# Reading a nanobody interface on a PIN domain, one swap at a time

## The starting design and how it sits

The target is a PIN domain-containing protein from bacteria. PIN domains are best known as nucleases, enzymes that cut nucleic acids.

Target sequence: MRVFLDANILFSAAKSDGAVRAMLQLLVDRGHDCRADAYVVAEARRNLTAKGPEALDVLNTLLADLQIAAATPAAEQSGDLDWLPEKDRPVLAAAIRLACEVLVTGDRTHFGPGYGQTFGGVTIHSPRSLVEQLLA

The binder is a nanobody, a single antibody domain that usually grips its target with three loops, CDR1, CDR2 and CDR3. Residues are numbered sequentially along each chain as shown, not by an antibody numbering scheme.

Starting binder sequence: EVQLVESGGGLVQAGGSLRLSCVASGIDISNRALAWYRQPPGNERDWVATIFIDILVYADSVKGRFTVSRDNAKNTLYLQMNSLEPEDTATYYCWDINNNIWGQGTLVTVSS

Folding the sequences together gives this model.
């Protein structure tokens, strides 16, 4: 399964040995294709630099197991994106452009209205809902 | 090196209860996806239950009768089996989903 990781997933997995890190490890261990782009990686690095710089080395270790793409140019962002705040549109657009089947994000406020829905072939999951699907 | 060792199997009368244990070494079970499977005599392995963090999933045939739990301090996964029926007779295995590693199994026989 091709899975695009939002910045908050990278942040949470790097910052603590919790459920999000365990989910990412399960995805990698079972051979899923975990993807990110420079846009979400840069956001995760900024947030760790501000809130938990000690975890930056952990982030670098986690990124080694991922497929990291260049950010999506604004002219190439396509799909039904208007329901999202402007800063979140590149995330869904990247998941669509990279032909991911899933976008996993912990952002209930902005992505929450899209949980369980499919946009351009990409189904949006919370960490919990993705794990429940993997275990069923 | 990851190892899983099941124990607690035995002979029990229908309607009885049994608690199985799976002791893990080489992993920390608190952050792994772990499952119970069972193999009835002459049949394939059937899924019983899965635990991951606080997510518990059960096969329909065991819901309400079986409970999965773990003790992180002992690195041990449990299967509490209540209201046992003869069709629950099987060898029970624990499975580390992340590493694709199985235990050797423990036999449960439920007599009528």
């Amino acid at each position: 399964m091709r899975v695009f990781l939002d910045a908050n997933i990278l942040f949470s997995a790097a910052k603590s040995d919790g459920a999000v890190r365990a989910m990412l490890q399960l995805l990698v261990d079972r051979g899923h294709d975990c993807r990110a782009d420079a846009y979400v990686v840069a956001e995760a690095r900024r947030n760790l630099t501000a809130k938990g710089p000690e975890a930056l080395d952990v982030l670098n270790t986690l990124l080694a197991d991922l497929q990291i793409a260049a950010a999506t140019p604004a002219a190439e962002q396509s799909g039904d994106l208007d329901w999202l705040p402007e800063k979140d549109r590149p995330v869904l657009a990247a998941a669509i452009r990279l032909a991911c089947e899933v976008l996993v994000t912990g952002d209930r406020t902005h992505f929450g209205p899209g949980y369980g829905q499919t946009f351009g072939g990409v189904t949006i999951h919370s960490p919990r809902s993705l794990v429940e699907q993997l275990l069923a | 090196e990851v190892q899983l060792v099941e124990s607690g199997g035995g002979l029990v009368q229908a309607g009885g209860s049994l608690r199985l244990s799976c002791v893990a070494s080489g992993i920390d079970i608190s952050n792994r996806a772990l499952a119970w499977y069972r193999q009835p005599p002459g049949n394939e392995r059937d899924w019983v239950a899965t635990i991951f963090i606080d997510i518990l999933v059960y096969a329909d045939s065991v819901k309400g009768r079986f409970t999965v739990s773990r003790d992180n301090a002992k690195n041990t996964l449990y299967l509490q089996m209540n209201s046992l029926e003869p069709e629950d007779t099987a060898t029970y295995y624990c499975w580390d989903i992340n590493n694709n590693i199985w235990g050797q199994g423990t036999l449960v026989t439920v007599s009528s």

No assay was run: the structures are computed, and every outcome reported below is a model's prediction, not a measurement.

In the starting model, the binder lies across two helical stretches of the target, one running through A19, A22, M23, L26, D29 and R30, the other through R128, V131, E132 and L135. CDR2 supplies most of the greasy contact. Its F52 reaches the target's A22, M23, L26, V131 and L135, with I53 beside A19 and A22, I55 against R128, V131 and E132, and T50 touching L135. Charge pairs flank this patch: the binder's R32 in CDR1 with the target's D29, and the binder's D54 in CDR2 with the target's R128. A33 in CDR1 rests on L26. In CDR3, the backbone of I97 hydrogen-bonds to R30, while N98 hydrogen-bonds to D29 and sits against it.

For each mutant below, the question is how its predicted score compares with that of the parent sequence, meaning the best design so far. A swap is carried forward only when its mutant becomes the new parent.

## CDR3 and CDR2 against the two helices

What happens with I97E? The binder's I97 sits in CDR3, where its backbone hydrogen-bonds to the target's R30. The swap leaves a backbone in place but exchanges an oily side chain for an acidic one.

Result: The mutant scores far below the parent sequence, which stays as it was. The model no longer finds a clear placement for the binder, so no new contact can be read. A likely reason is that a charged side chain is a poor substitute for a greasy one here, even with a positive residue nearby.

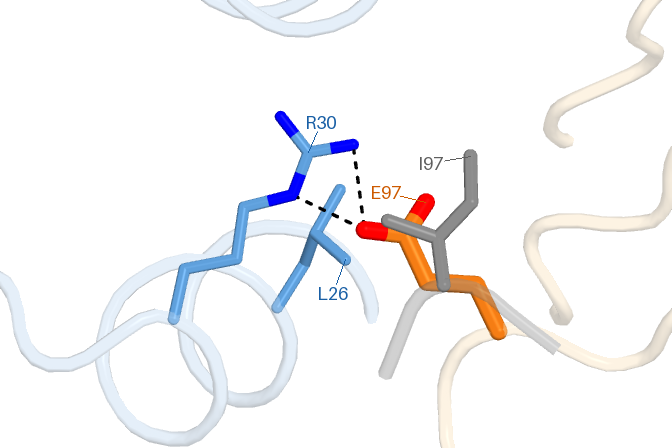
Close-up of I97E, with the old side chain in gray, the new one in orange, and the target's L26 and R30 in blue. Only one of the repeated predictions is pictured each time, with dashes for its possible hydrogen bonds; the text goes by what most predictions agree on, which may be fewer bonds.

Can the CDR2 residue I55 also become acidic? In the parent, this binder residue lies against the target's R128, V131 and E132, a mixture of charged and nonpolar neighbours. The mutant carries I55E.

Result: Far below the parent, which is kept. The modelled binding arrangement becomes uncertain, and the contacts of E55 cannot be trusted. The swap probably costs nonpolar contact with V131 and brings a negative charge close to the target's E132.

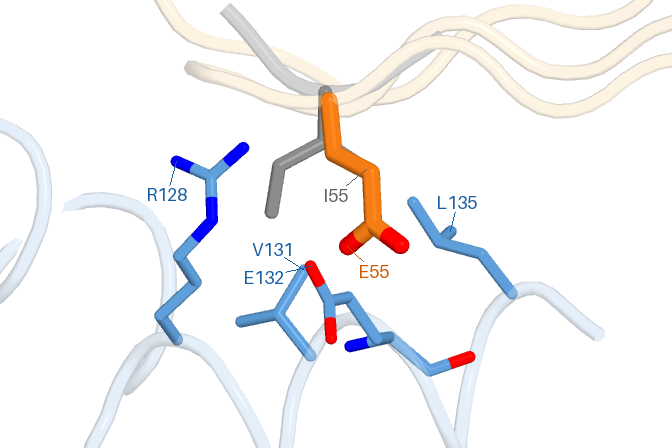
Close-up of I55E, laid onto the earlier design's pose, with the target's R128, V131, E132 and L135.

How does the pair I53V and N98T fare? The binder's I53 touches the target's A19 and A22 from CDR2, and its N98 both hydrogen-bonds to and rests against D29 from CDR3. Valine is a slightly smaller oily residue; threonine is still small and polar.

Result: This double mutant scores far below the parent sequence, so neither swap is carried forward. Its placement on the target is unclear. Losing some of isoleucine's bulk or asparagine's amide could each matter, but the pair was modelled together and the blame cannot be divided.

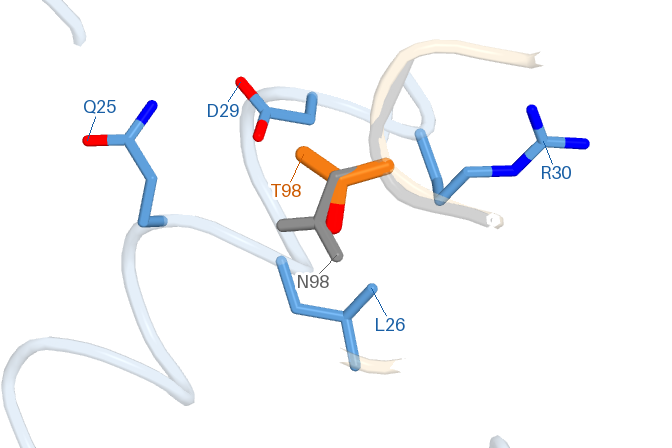
Close-up of N98T, laid onto the earlier design's pose, with the target's Q25, L26, D29 and R30.

What about N99S, one position further along CDR3? The parent's N99 makes no lasting contact with the target. Serine is smaller and still polar.

Result: The mutant scores above the parent and becomes the new parent sequence, carrying S99 forward. S99 makes no lasting contact with the target either, so the contacts do not explain the gain.

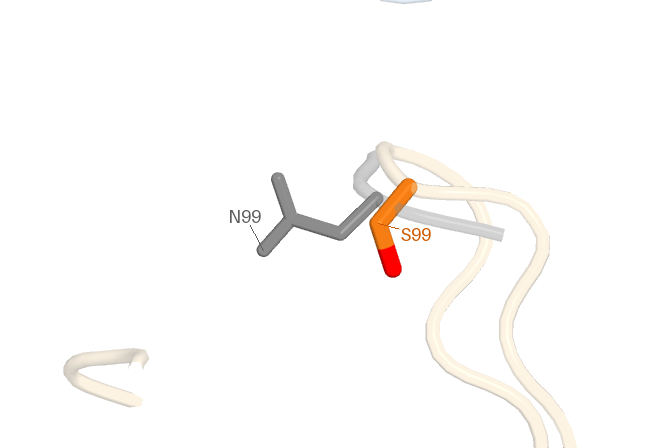
Close-up of N99S, where no target residue is close enough to be drawn.

## The aromatic centre of CDR2 and its surroundings

Does the middle of CDR2 tolerate F52L together with D54S? The binder's F52 fills a greasy patch formed by the target's A22, M23, V131 and L135. Its D54 forms a salt bridge with the target's R128. The double mutant replaces an aromatic ring with a smaller branched chain and an acid with a neutral hydroxyl.

Result: It scores far below the parent, which stands. The model gives no dependable arrangement for the new residues. Serine cannot supply the negative charge that paired with R128, which probably hurts, although the share due to F52L remains unknown.

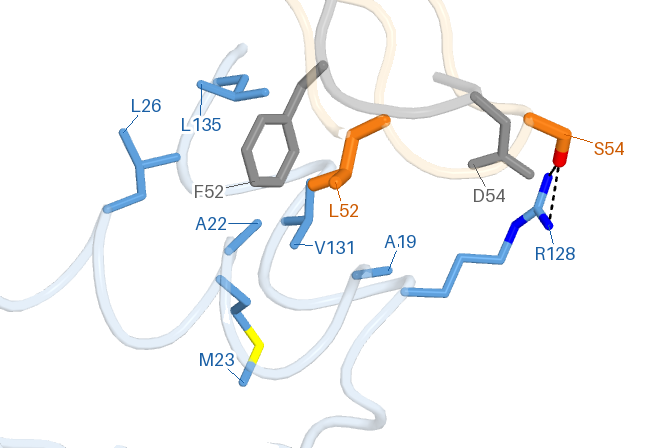
Close-up of F52L and D54S, with the target's A19, A22, M23, L26, R128, V131 and L135.

Could a positive residue serve better opposite the target's D29? This mutant combines N98R in CDR3 with D28T in CDR1. N98 hydrogen-bonds to D29 and sits against it, while D28 has no lasting contact with the target.

Result: Far below the parent sequence, and both swaps are dropped. R98 does form a salt bridge with D29, and T28 remains without a target contact. Elsewhere, the binder's W47 reaches A136 and its T50 hydrogen-bonds to the backbone of L135, but A33 loses L26 and I53 loses A22. The larger arginine may gain its charge pair at the expense of close packing nearby, though two swaps were made at once.

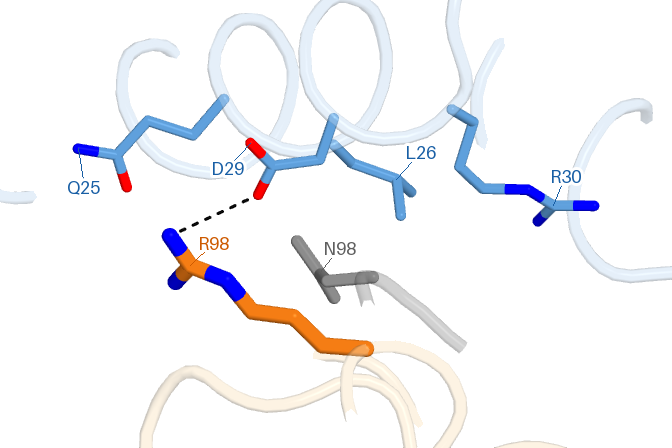
Close-up of N98R, with the target's Q25, L26, D29 and R30.

What does one added hydroxyl do in F52Y? The parent's F52 lies among the target's A22, M23, V131 and L135. Tyrosine keeps the aromatic ring and adds a polar group at its end.

Result: The mutant scores far below the parent, which remains in place. No settled placement emerges from the model. The extra polar group is probably unwelcome among such nonpolar neighbours.

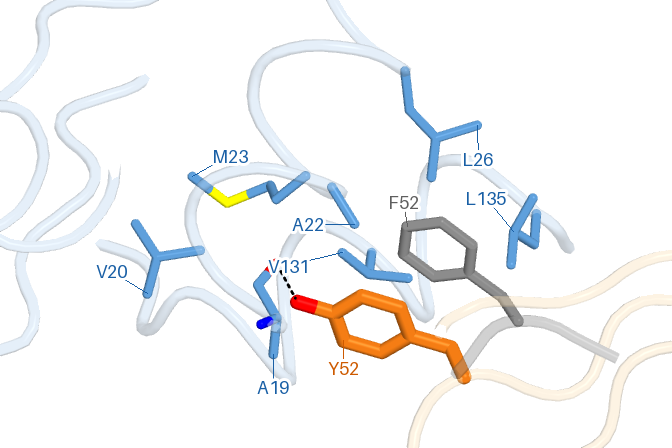
Close-up of F52Y, with the target's A19, V20, A22, M23, L26, V131 and L135.

And V57Q, near the end of CDR2? V57 has no lasting contact with the target in the parent, so this swap exchanges a small oily side chain for a longer polar one at the margin.

Result: The mutant scores level with the parent sequence, so V57 is retained. Q57 comes only lightly into contact with the target's L135, and the binder's F52 additionally reaches L26. A residue at the margin plausibly has little influence either way.

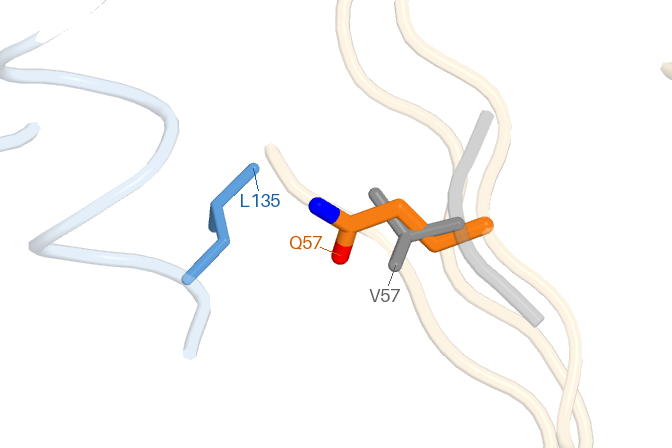
Close-up of V57Q, with the target's L135.

## CDR1 and CDR3 beside the first helix

What does N31K change in CDR1? The parent's N31 has only a slight contact with the target's A22. Lysine is longer and carries a positive charge.

Result: The mutant scores above the parent and replaces it, so K31 is carried forward. Its side chain hydrogen-bonds to the backbone of the target's D17 and forms a salt bridge with that same residue. The binder's F52 gains L26, while I53 loses A19. The new pairing of opposite charges is the likely source of the improvement.

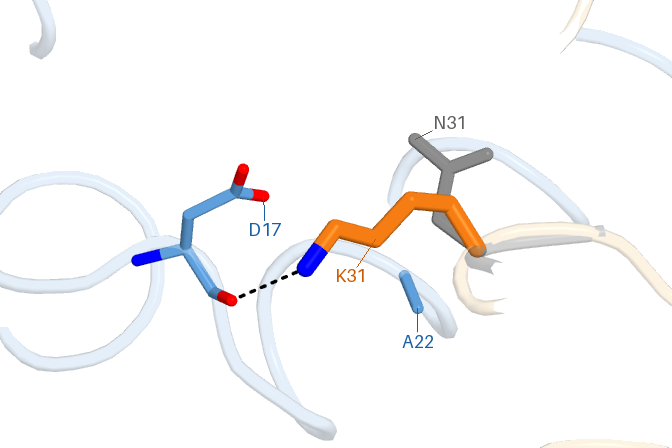
Close-up of N31K, with the target's D17 and A22.

With K31 in place, how does N98R behave by itself? The parent's N98 hydrogen-bonds to the target's D29 and packs against both D29 and L26. Here the arginine is tried without any change at D28.

Result: Far below the parent sequence, which is unchanged. This time the model cannot place the interface clearly, so a salt bridge cannot be claimed. Arginine's greater size probably suits this close-packed spot less well than asparagine's, despite the acidic neighbour.

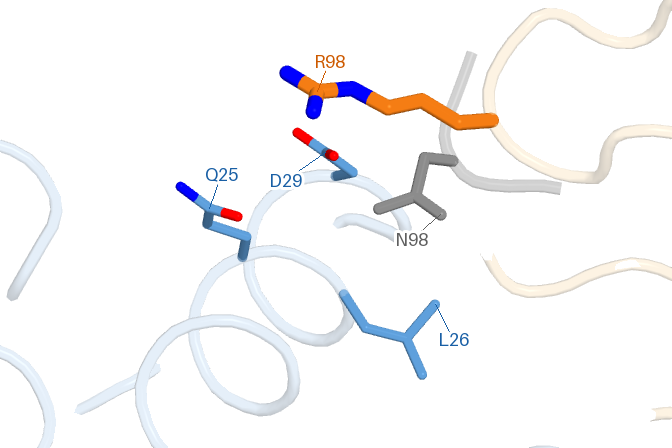
Close-up of N98R, with the target's Q25, L26 and D29.

Does I97E look different on this newer parent? The backbone of I97 still hydrogen-bonds to the target's R30, and the swap again introduces an acidic side chain.

Result: The mutant again scores far below the parent, which stands. E97 now forms a salt bridge with R30, and the binder's V57 meets L135. In exchange, A33 loses L26, and N98 loses both its hydrogen bond to D29 and its packing there. The new charge pair seems not to repay the disrupted contacts around it.

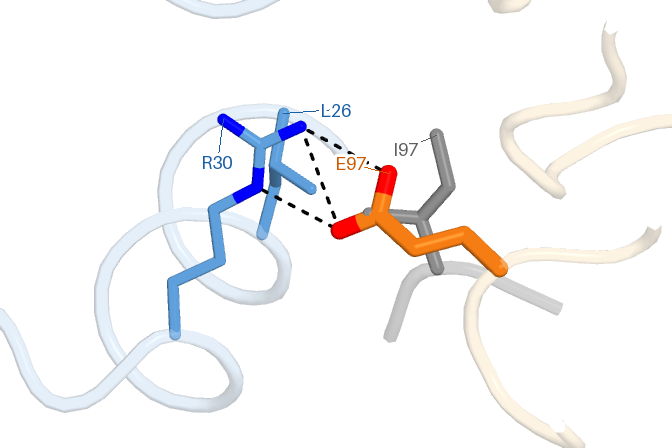
Close-up of I97E, with the target's L26 and R30.

## The outer side of CDR2 and the CDR3 backbone contact

If an acid is one test of position 55, what does a base do there? I55 now packs against the target's R128, V131 and L135, and the mutant carries I55R.

Result: It scores far below the parent sequence, which is kept. The modelled placement is no longer clear. A positive charge next to the target's R128 is likely to be repelled, and arginine also gives up isoleucine's purely nonpolar surface.

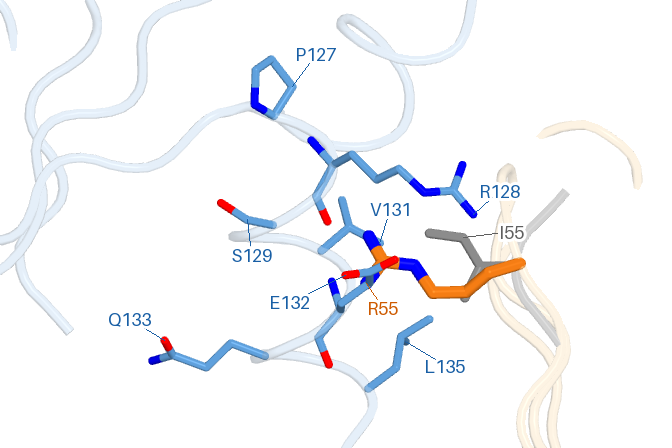
Close-up of I55R, laid onto the earlier design's pose, with the target's P127, R128, S129, V131, E132, Q133 and L135.

How much does the exact shape of the oily residue at position 97 matter? I97V removes one carbon from a side chain whose backbone hydrogen-bonds to the target's R30.

Result: The mutant scores level with the parent, and I97 stays. V97 keeps the backbone hydrogen bond to R30. Preserving a nonpolar side chain along with that bond probably explains why so little changes.

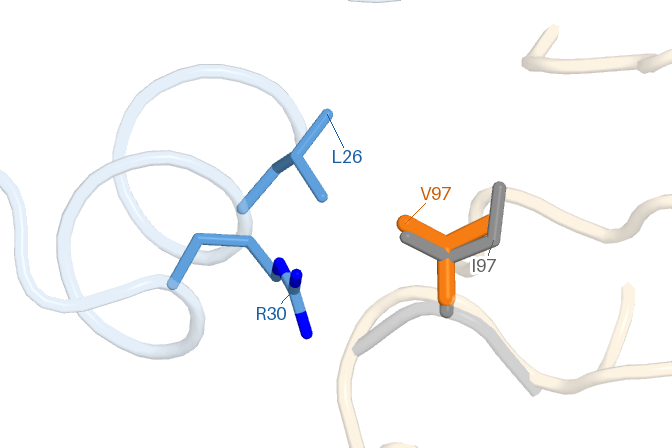
Close-up of I97V, with the target's L26 and R30.

What if position 55 becomes a large aromatic while position 57 becomes polar, as I55W with V57Q? The parent's I55 touches the target's R128, V131 and L135; V57 makes no lasting contact.

Result: The double mutant scores above the parent and becomes the new parent sequence, carrying both swaps forward. W55 packs against the target's E132 and L135, while Q57 still has no lasting contact. The binder's A33 also gains L135, and I53 regains A19. Tryptophan's broad nonpolar surface is a plausible cause, especially as V57Q alone was level on an earlier parent, but I55W was not modelled alone.

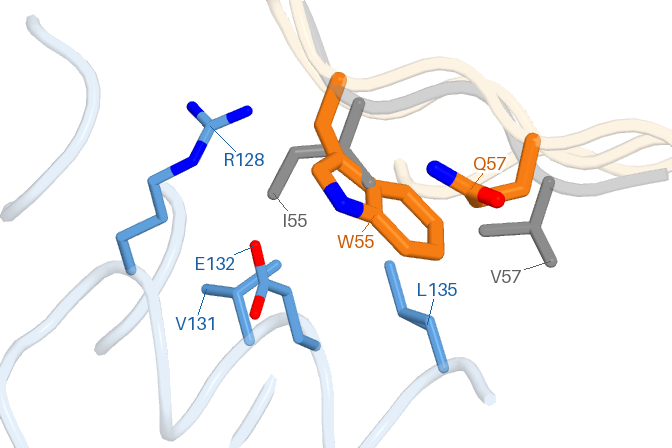
Close-up of I55W and V57Q, with the target's R128, V131, E132 and L135.

## CDR1 charges alongside their neighbours

Can F52 also be enlarged, as F52W, while K31D reverses the charge in CDR1? The parent's K31 pairs with the target's D17 through a salt bridge and a hydrogen bond to its backbone. F52 occupies the patch of A22, M23, V131 and L135.

Result: This mutant scores far below the parent, so both original residues remain. The model loses a clear binding arrangement. Placing an acid near the target's D17 should replace attraction with repulsion, but how much the bulkier ring contributes is not separated.

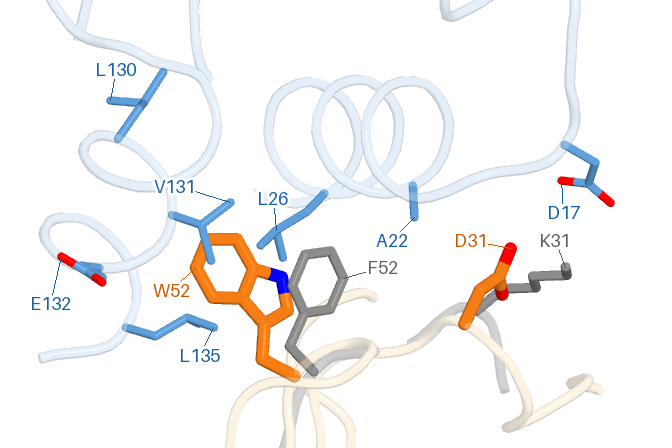
Close-up of F52W and K31D, laid onto the earlier design's pose, with the target's D17, A22, L26, L130, V131, E132 and L135.

Is a positive charge enough at position 32, with R32K, if T50V is made too? The parent's R32 forms a salt bridge with the target's D29, and T50 rests against L135. Lysine keeps the charge, while valine keeps a similar size without the hydroxyl.

Result: Far below the parent sequence, which is retained. The placement becomes unclear. Both swaps are conservative, and the known contacts do not explain so large a drop or show which swap causes it.

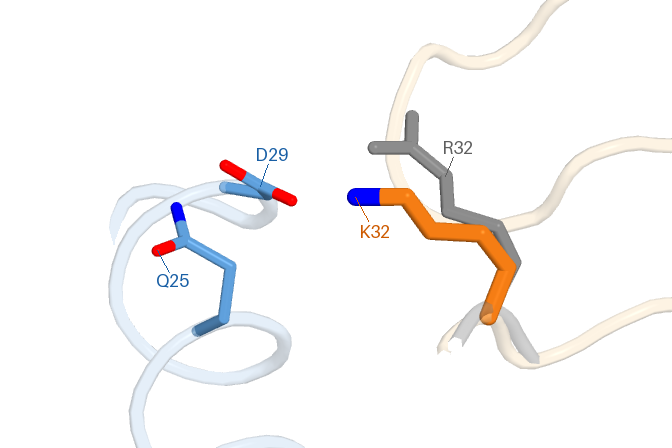
Close-up of R32K, laid onto the earlier design's pose, with the target's Q25 and D29.

Would K31R with N100W strengthen the flank? K31 holds the target's D17 by a salt bridge and a backbone-directed hydrogen bond. N100, in CDR3, only grazes R30.

Result: The double mutant scores far below the parent, and neither swap is kept. R31 retains the salt bridge and packs against D17, but its hydrogen bond to the D17 backbone is gone. W100 packs against R30. The added contacts do not explain the drop; the bulk of tryptophan may be a burden, but the two effects are not isolated.

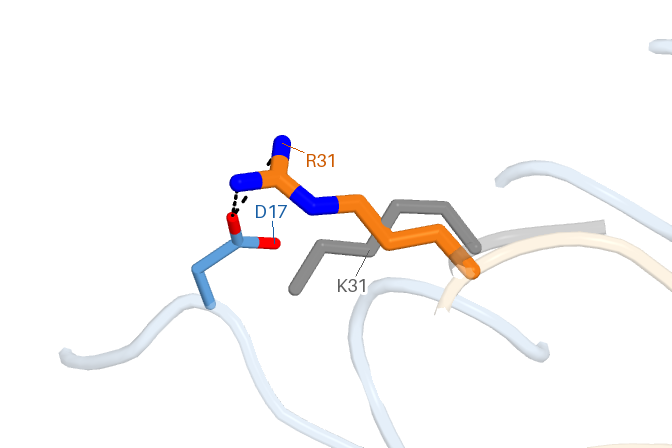
Close-up of K31R, with the target's D17.

## The final design

The best design is the parent that carries N99S, N31K, I55W and V57Q. It scores far above the starting design, and its modelled interface is confident.

Final binder sequence: EVQLVESGGGLVQAGGSLRLSCVASGIDISKRALAWYRQPPGNERDWVATIFIDWLQYADSVKGRFTVSRDNAKNTLYLQMNSLEPEDTATYYCWDINSNIWGQGTLVTVSS

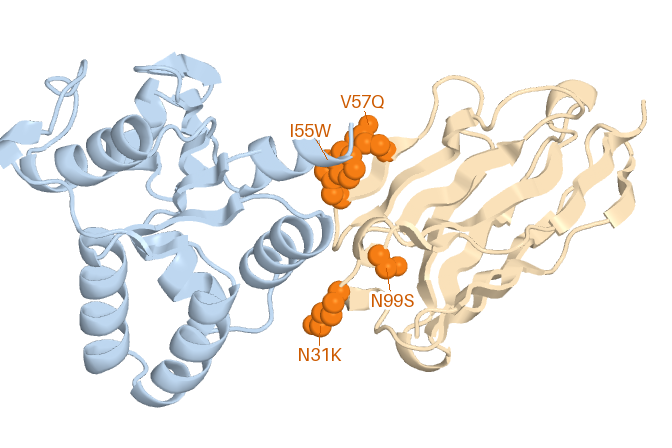
The whole final complex, with the target in pale blue, the binder in pale orange, and the side chains that differ from the start shown as orange spheres.

## What this target wants from a binder

The predictions favor a greasy centre flanked by well-matched charges. At the centre, the binder's F52 meets the target's A22, M23, V131 and L135. Phenylalanine is the best residue tried: tyrosine alone falls far behind, while leucine and tryptophan fail only in combinations. I53 and T50 add contact beside it, but their own importance is unresolved.

At position 55, the predictions favor a nonpolar side chain, with tryptophan promising against the target's E132 and L135. Either charge, acidic or basic, is best avoided. Position 57 appears tolerant.

Around the edge, a lysine at position 31 suits the target's acidic D17. Arginine there is unproven, and an acid has a clear chemical objection, though both were tried only with other swaps. R32 facing D29 is a sensible charge pair to keep, with the same caution about combined evidence. D54 is also worth keeping, though its pairing with R128 in the starting model is not among the final design's contacts.

In CDR3, position 97 favors isoleucine or valine, with the backbone bonded to the target's R30, and disfavors glutamate. N98 is the best choice tried beside D29 and L26; arginine falls far short even when it forms a salt bridge. Serine at 99 is favored for reasons the contacts do not reveal. The broader lesson is that a new charge pair seems to help when the surrounding contacts largely survive, as with K31, and to be a poor bargain when they do not.